# Mutating a minibinder against a UPF0033 protein

The target is a UPF0033 domain-containing protein from Sutterellaceae, or possibly one domain of it.

Target sequence: MSETEARLHADQEISVDGKCPEPVLKSARALRGMQSGDILKVICLDPVSVHDLKAFSDQTGNALLAQETEEAAGAVHYIHWLRKR

Starting binder: SFEEENNLFTDDDTSDVELLKRFRRILVSEYDDLIKNGDDNKKKLELYRKAIESTEEYIKKLA

Predicted structure:
């Protein structure tokens, strides 16, 4: 259990290295394979994903539970948790 | 007609192309709002133009 951040659990996890619109597209694709209430963790390199996934959440009703920034493997990662509507 | 704006967007019912077309519409709407509000941050406006263009190119690739 991650102690420092009280991590949200995730049912699926994807990494998205591309820029707009890839974070939105790949999150939507992953969510299609999930059940209502499941949580998708999305790890992005593009800082614009912070805006784009919020817009995605607002428009689709998939709840954006949290957004965090983490430095890992020498790069900044932008982490998003979406709960499938 | 547009009670669907909040409900048409379920992941199960929306194709990749439809998703990206709606996302492009969001980007265009936000870009237009920046213009209407007199926001002249040239770098921000250019990022929107590039994002819109990239999304259009992705739509064409999927279609």
């Amino acid at each position: 259990m991650s102690e420092t951040e009280a991590r949200l659990h995730a049912d699926q996890e994807i990494s998205v290295d591309g820029k707009c619109p890839e974070p939105v597209l790949k999150s939507a694709r992953a969510l299609r394979g999930m059940q209502s209430g499941d949580i998708l963790k999305v790890i992005c390199l593009d800082p614009v994903s912070v805006h784009d996934l919020k817009a995605f959440s607002d428009q689709t009703g998939n709840a954006l539970l949290a957004q965090e920034t983490e430095e890992a493997a020498g790069a900044v990662h932008y982490i998003h948790w979406l709960r499938k509507r | 007609s547009f009670e669907e704006e909040n409900n048409l967007f379920t992941d199960d019912d929306t194709s990749d192309v439809e998703l990206l077309k709606r996302f492009r519409r969001i980007l265009v709407s936000e870009y237009d709002d920046l213009i209407k509000n007199g926001d002249d941050n040239k770098k921000k406006l250019e990022l929107y133009r590039k994002a819109i263009e990239s999304t259009e190119e992705y739509i064409k690739k999927l279609a």

Every structure and outcome here is a computed prediction, and no binding has been measured.

## Trial 1

Problem: What happens when the starting binder takes asparagine in place of Asp16 and glutamine in place of Glu30?

Solution: Little change is expected, so the start remains the running best. Asn16 trades salt bridges with target Arg29 and Arg32 for a hydrogen bond to Arg29. Gln30 hydrogen-bonds to the target's Ala55 backbone instead of His51, and the binder shifts. The new bonds may offset the losses.

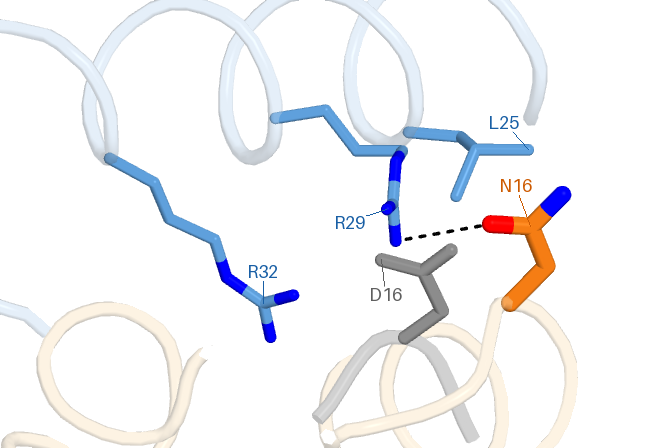
Asparagine in place of Asp16 near target Leu25, Arg29 and Arg32, with the old side chain gray, the new one orange and target residues blue. Dashes in these pictures mark polar contacts in a single prediction; the description keeps to bonds found in a majority of the models.

## Trial 2

Problem: How does the binder's loop respond to leucine in place of Asp11 and tryptophan in place of Asp12?

Solution: The pair is expected to hurt badly. Asp11 contacts target Leu31, Arg32 and Asn62, while Asp12 forms a salt bridge with target Lys84. The variant cannot be placed reliably, so neither mutation can be singled out.

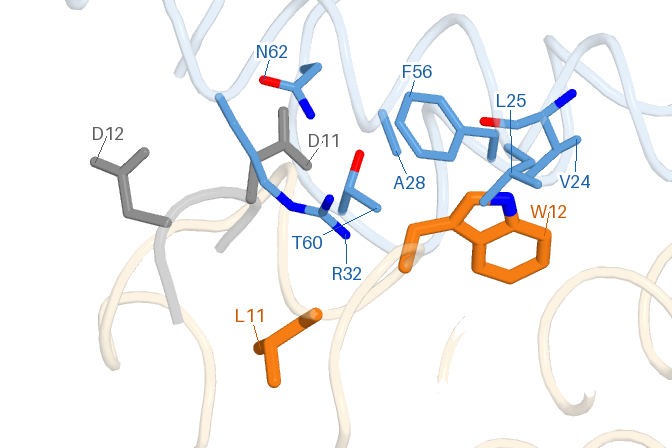
Leucine and tryptophan in place of Asp11 and Asp12, overlaid on the earlier pose near target Arg32, Phe56 and Asn62.

## Trial 3

Problem: What about aspartate in place of Thr10 and glutamate in place of Leu47?

Solution: These are expected to help, and both enter the running best. Loop position 10 only grazes target Arg85 before and after, and position 47, in the second helix, makes no lasting contact. Elsewhere, binder Phe9 gains a backbone hydrogen bond to target Gln59, but the mutated residues' own contacts do not explain the improvement.

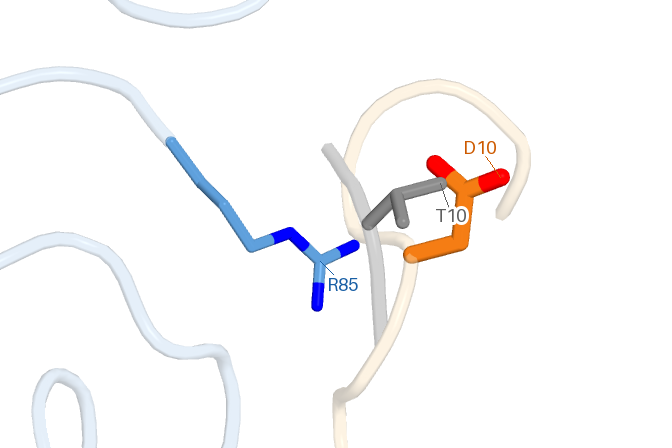
Aspartate in place of Thr10, beside target Arg85.

## Trial 4

Problem: Does aspartate in place of Glu30, in the first helix, make a difference?

Solution: It is expected to hurt. The charge and the hydrogen bond to target His51 survive, but binder Leu8 loses contact with target Thr60. Perhaps reaching the histidine with a shorter side chain strains the fit elsewhere.

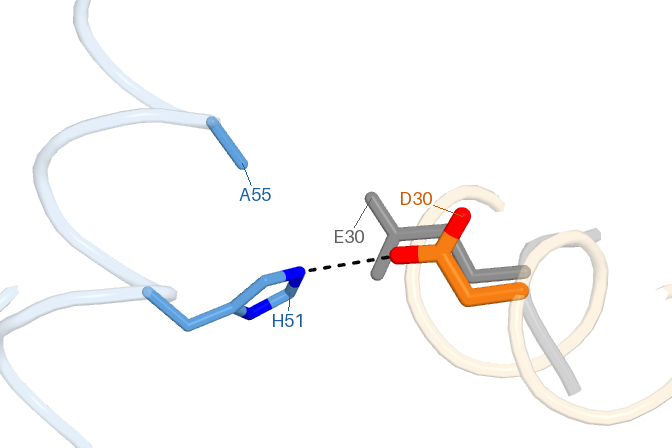
Aspartate in place of Glu30, with target His51 and Ala55.

## Trial 5

Problem: What follows from leucine in place of Glu30 and aspartate in place of Tyr58?

Solution: Together they are expected to hurt severely. In the running best, Glu30 hydrogen-bonds to target His51, and Tyr58, in the second helix, lies against target Pro21, Glu22 and Leu25. An aspartate might repel that Glu22, though the variant yields no dependable structure to check.

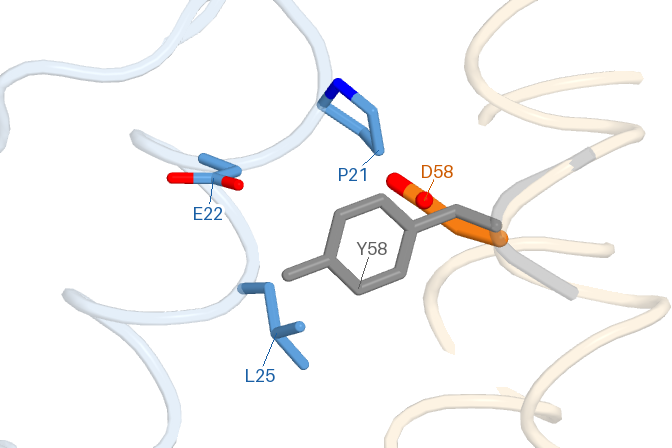
Aspartate in place of Tyr58, overlaid on the earlier pose near target Pro21, Glu22 and Leu25.

## Trial 6

Problem: How does the binder fare with alanine in place of Glu30 and asparagine in place of Thr55?

Solution: This is expected to hurt greatly. Alanine cannot keep the hydrogen bond to target His51, and Asn55 only brushes target Pro21, where threonine sits snugly. Binder Phe23 also leaves that proline, suggesting a loosened grip by both helices.

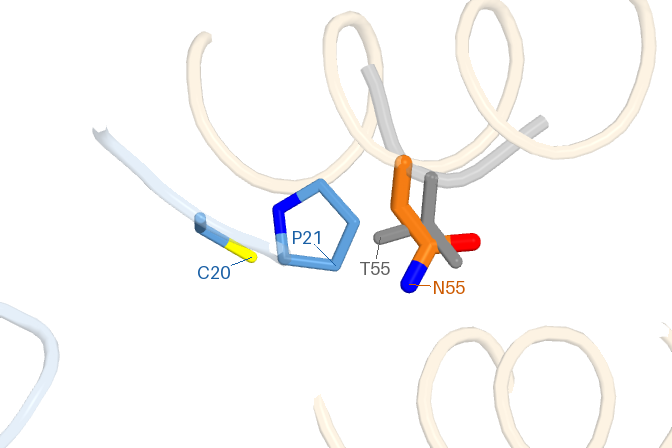
Asparagine in place of Thr55, near target Cys20 and Pro21.

## Trial 7

Problem: What if the first helix carries valine in place of Leu20 and arginine in place of Glu30?

Solution: The mutations are expected to hurt. Valine keeps leucine's contacts with target Pro21 and Leu25, while Arg30 leaves target His51 for a salt bridge with target Asp58. The binder shifts, and its loop loses contacts with target Gln59 and Thr60, which may outweigh the new bridge.

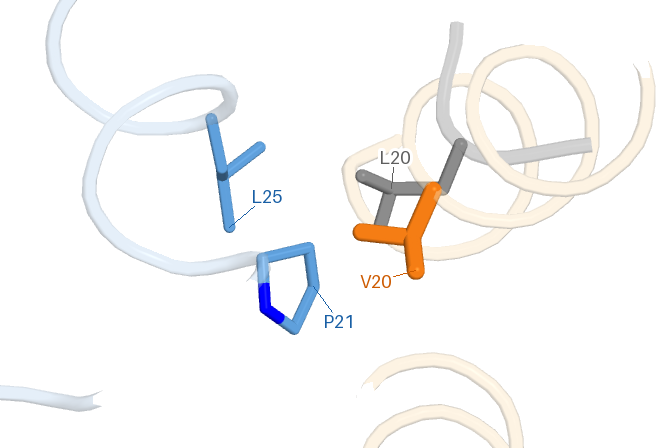
Valine in place of Leu20, with target Pro21 and Leu25.

## Trial 8

Problem: What comes of arginine in place of Asn6 and glutamine in place of Ser54?

Solution: They are expected to hurt. Unlike Asn6, Arg6 reaches the target, bonding to its Thr60 backbone but approaching the like charge of its Arg85. Gln54 touches target Cys20 without serine's hydrogen bond, and the binder moves. Either repulsion or the lost bond could be responsible.

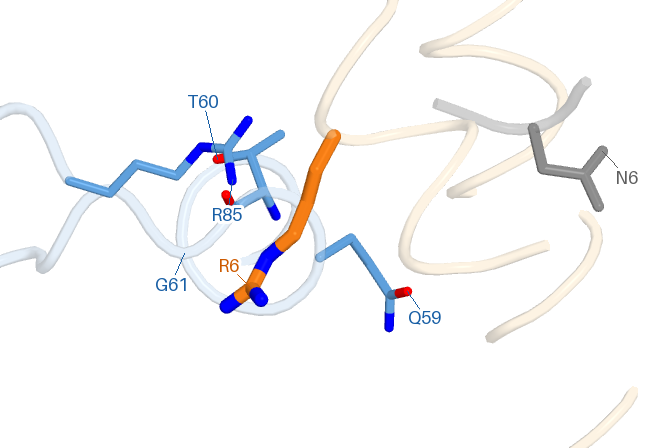
Arginine in place of Asn6 near target Thr60 and Arg85, with the old binder overlaid on the new pose.

## Trial 9

Problem: What is the effect of isoleucine in place of Phe2 and tyrosine in place of Phe23?

Solution: The combination is expected to hurt. Neither residue at position 2 holds the target steadily. Tyr23 keeps the ring's contacts with target Cys20, Pro21, Val24 and Asp52 and adds a hydrogen bond to Asp52, but binder Thr55 loses target Pro21. Accommodating the hydroxyl may disturb nearby packing.

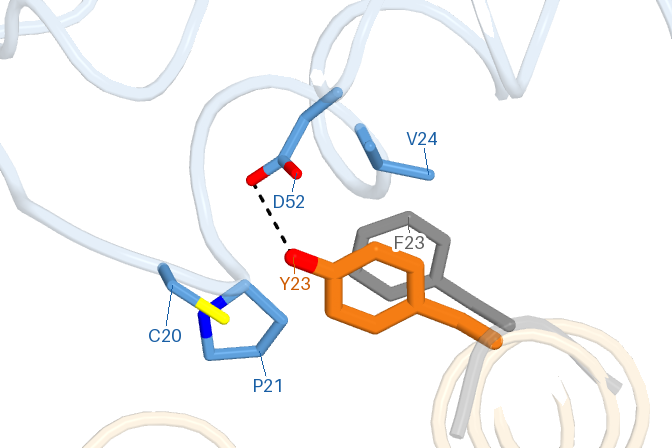
Tyrosine in place of Phe23, among target Cys20, Pro21, Val24 and Asp52.

## Trial 10

Problem: Where do alanine in place of Leu27 and tyrosine in place of Glu30 lead?

Solution: To a pair of changes expected to hurt. Alanine gives up leucine's faint contacts with target Cys20, His51 and Asp52, and Tyr30 rests on His51 without a hydrogen bond. Binder Leu19 and Phe23 also lose some packing, so the first helix may sit less well.

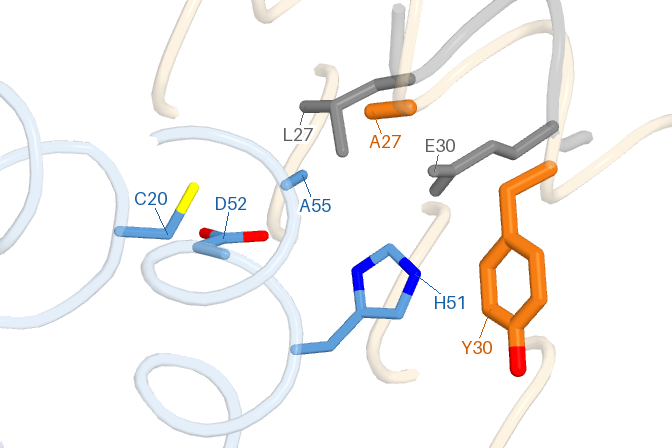
Alanine and tyrosine in place of Leu27 and Glu30, near target Cys20, His51 and Asp52.

## Trial 11

Problem: What happens with glutamate in place of Asp12 and arginine in place of Leu19?

Solution: These are expected to hurt a great deal. Glu12 loses the salt bridge to target Lys84. Leu19 lies against target Leu25 and Ala28, whereas arginine keeps only Ala28 and nears target Arg32. A positive charge probably suits neither this nonpolar patch nor its positive neighbor.

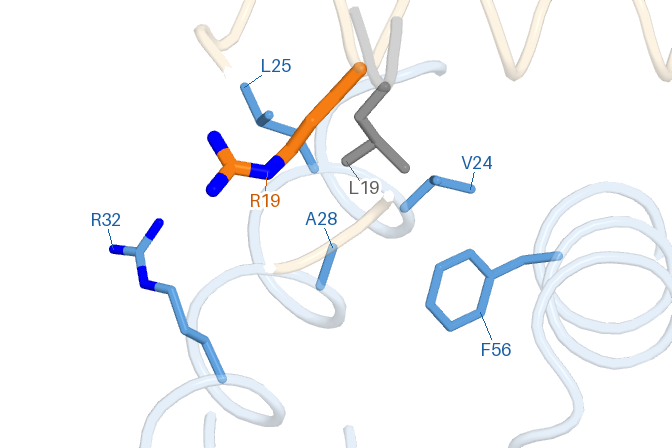
Arginine in place of Leu19, with target Leu25, Ala28 and Arg32.

## Trial 12

Problem: What does glutamine in place of Leu20 do on its own?

Solution: It is expected to hurt severely. Leucine covers target Pro21 and Leu25, and with glutamine no reliable arrangement of the complex emerges. A polar amide is likely a poor partner for these hydrocarbon side chains.

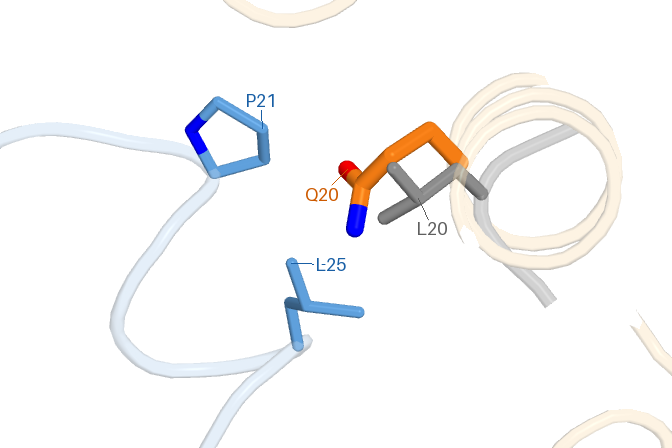
Glutamine in place of Leu20, near target Pro21 and Leu25.

## Trial 13

Problem: How about valine in place of Asp11?

Solution: Valine is expected to help and joins the running best. It gives up a hydrogen bond to target Asn62, keeps the backbone bond to target Arg32, and adds packing against the target's Ala28 and Arg32 to that on Phe56 and Thr60. This largely nonpolar site seems to prefer a compact hydrophobic group to a charge.

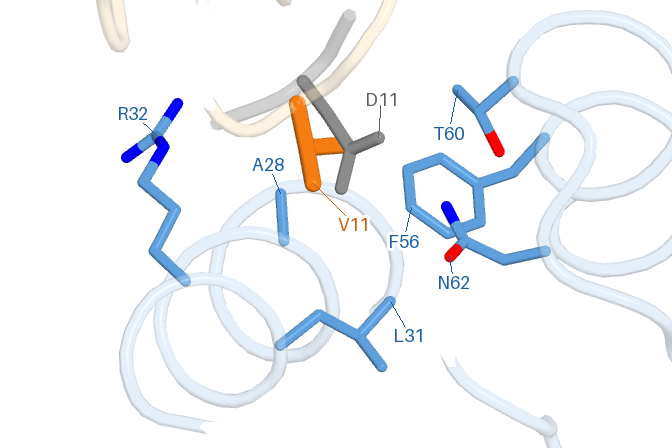
Valine in place of Asp11, among target Ala28, Arg32, Phe56 and Thr60.

## Trial 14

Problem: What results from phenylalanine in place of Leu27 and arginine in place of Glu30?

Solution: No real difference is expected, and the running best stands. Phe27 settles against target Cys20 and Asp52, which leucine only grazes. Arg30 exchanges the hydrogen bond to target His51 for packing there and a salt bridge with target Asp52. Binder Phe23 meanwhile trades the target's Cys20, Pro21 and Asp52 for Ala55 and Phe56, so gains and losses may cancel.

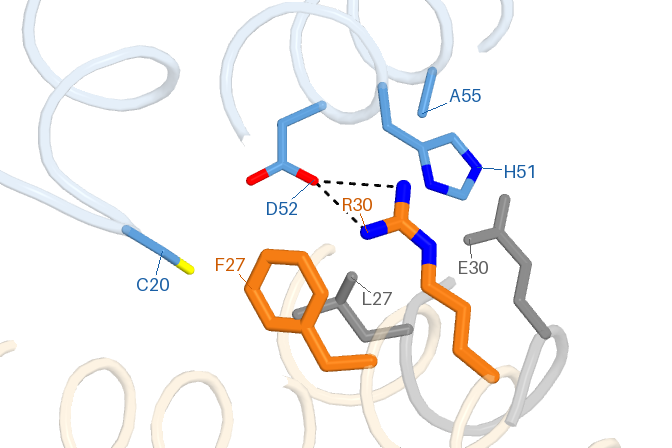
Phenylalanine and arginine in place of Leu27 and Glu30, with target Cys20, His51 and Asp52.

## Trial 15

Problem: How does methionine in place of Glu30 compare?

Solution: This mutation is expected to hurt. Methionine reaches target His51 but lacks glutamate's hydrogen bond to it, suggesting that length without a polar tip is insufficient here.

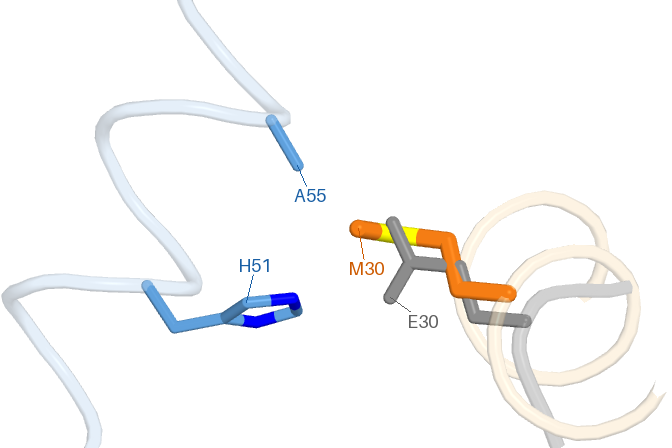
Methionine in place of Glu30, near target His51 and Ala55.

## Trial 16

Problem: What changes with histidine in place of Phe9 and tyrosine in place of Leu19?

Solution: The two together are expected to hurt. His9 preserves the contacts with target Gln59 and Thr60. Tyr19 keeps the target's Val24 and Phe56 but loses its Leu25 and Ala28, so a flat ring may fit less well than branched leucine.

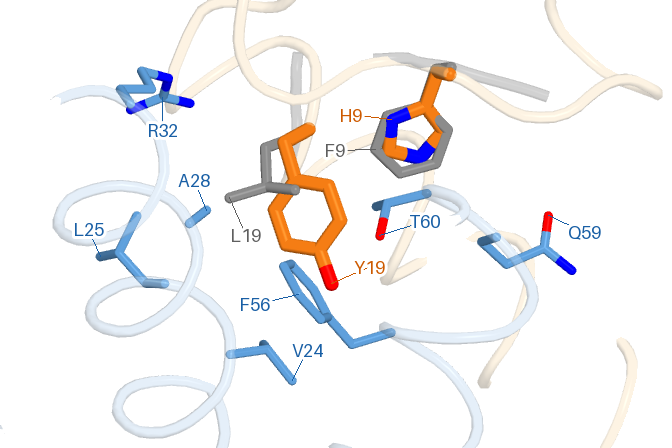
Histidine and tyrosine in place of Phe9 and Leu19, with target Val24, Phe56, Gln59 and Thr60.

## Trial 17

Problem: What about glutamine in place of Leu8 and threonine in place of Tyr58?

Solution: They are expected to help, and the running best takes both. Gln8 still touches target Gln59 and adds a hydrogen bond to the target's Asp58 backbone. Thr58 keeps target Pro21 while giving up target Glu22 and Leu25. Binder Thr14 and Ser15 gain hydrogen bonds to target Arg32. A better anchored loop may explain the gain, though neither mutation is tested alone.

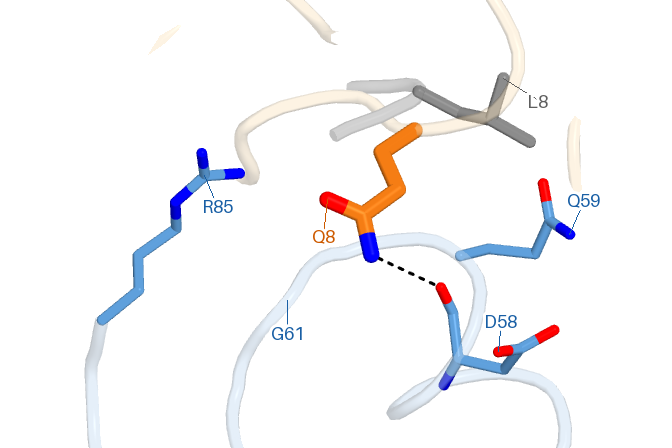
Glutamine in place of Leu8, near target Asp58 and Gln59.

## Trial 18

Problem: What does methionine in place of Glu30 do alongside isoleucine in place of Lys44?

Solution: The pairing is expected to hurt. Methionine again rests on target His51 without the hydrogen bond, and position 44, in the second helix, has no lasting target contact either way. Given trial 15, methionine is the likelier cause.

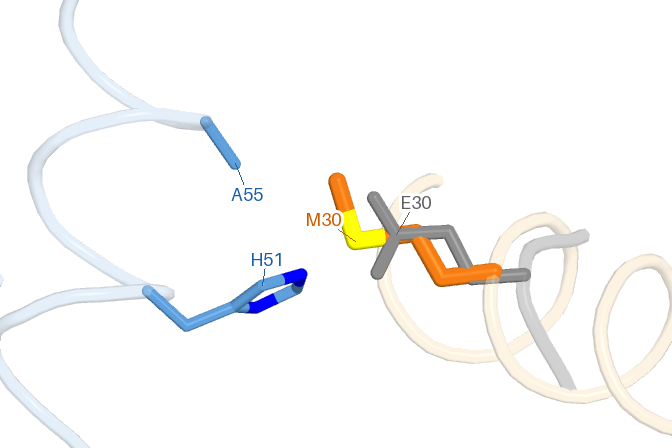
Methionine in place of Glu30, beside target His51 and Ala55.

## What the target wants

The overall best comes from trial 17, with Gln8, Asp10, Val11, Glu47 and Thr58. Together, these mutations are expected to help greatly relative to the start.

Final binder: SFEEENNQFDVDDTSDVELLKRFRRILVSEYDDLIKNGDDNKKKLEEYRKAIESTEETIKKLA

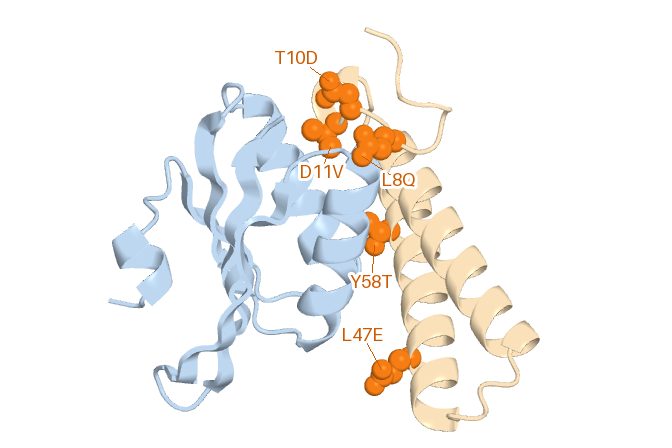
The final complex, with the target pale blue, the binder pale orange and side chains that differ from the start as orange spheres.

The predictions favor a hydrophobic center: binder Leu19, Leu20 and Phe23 over the target's Pro21, Val24, Leu25, Ala28 and Phe56, extended by a compact valine at binder position 11. The second helix borders target Cys20 and Pro21 with small side chains at positions 51, 54, 55 and 58.

Around this center, the favored design keeps polar anchors. Binder Gln8 and Phe9 bond to the target's backbone, Asp12 pairs with target Lys84, and Asp16 with target Arg29 and Arg32. Binder position 30 appears to want a long polar side chain, with glutamate reaching target His51.

The predictions argue against polar or charged groups in the center, and against short or nonpolar residues at position 30. They also suggest avoiding a new hydrogen bond or salt bridge that comes at the price of the loop's hold on target Gln59 and Thr60.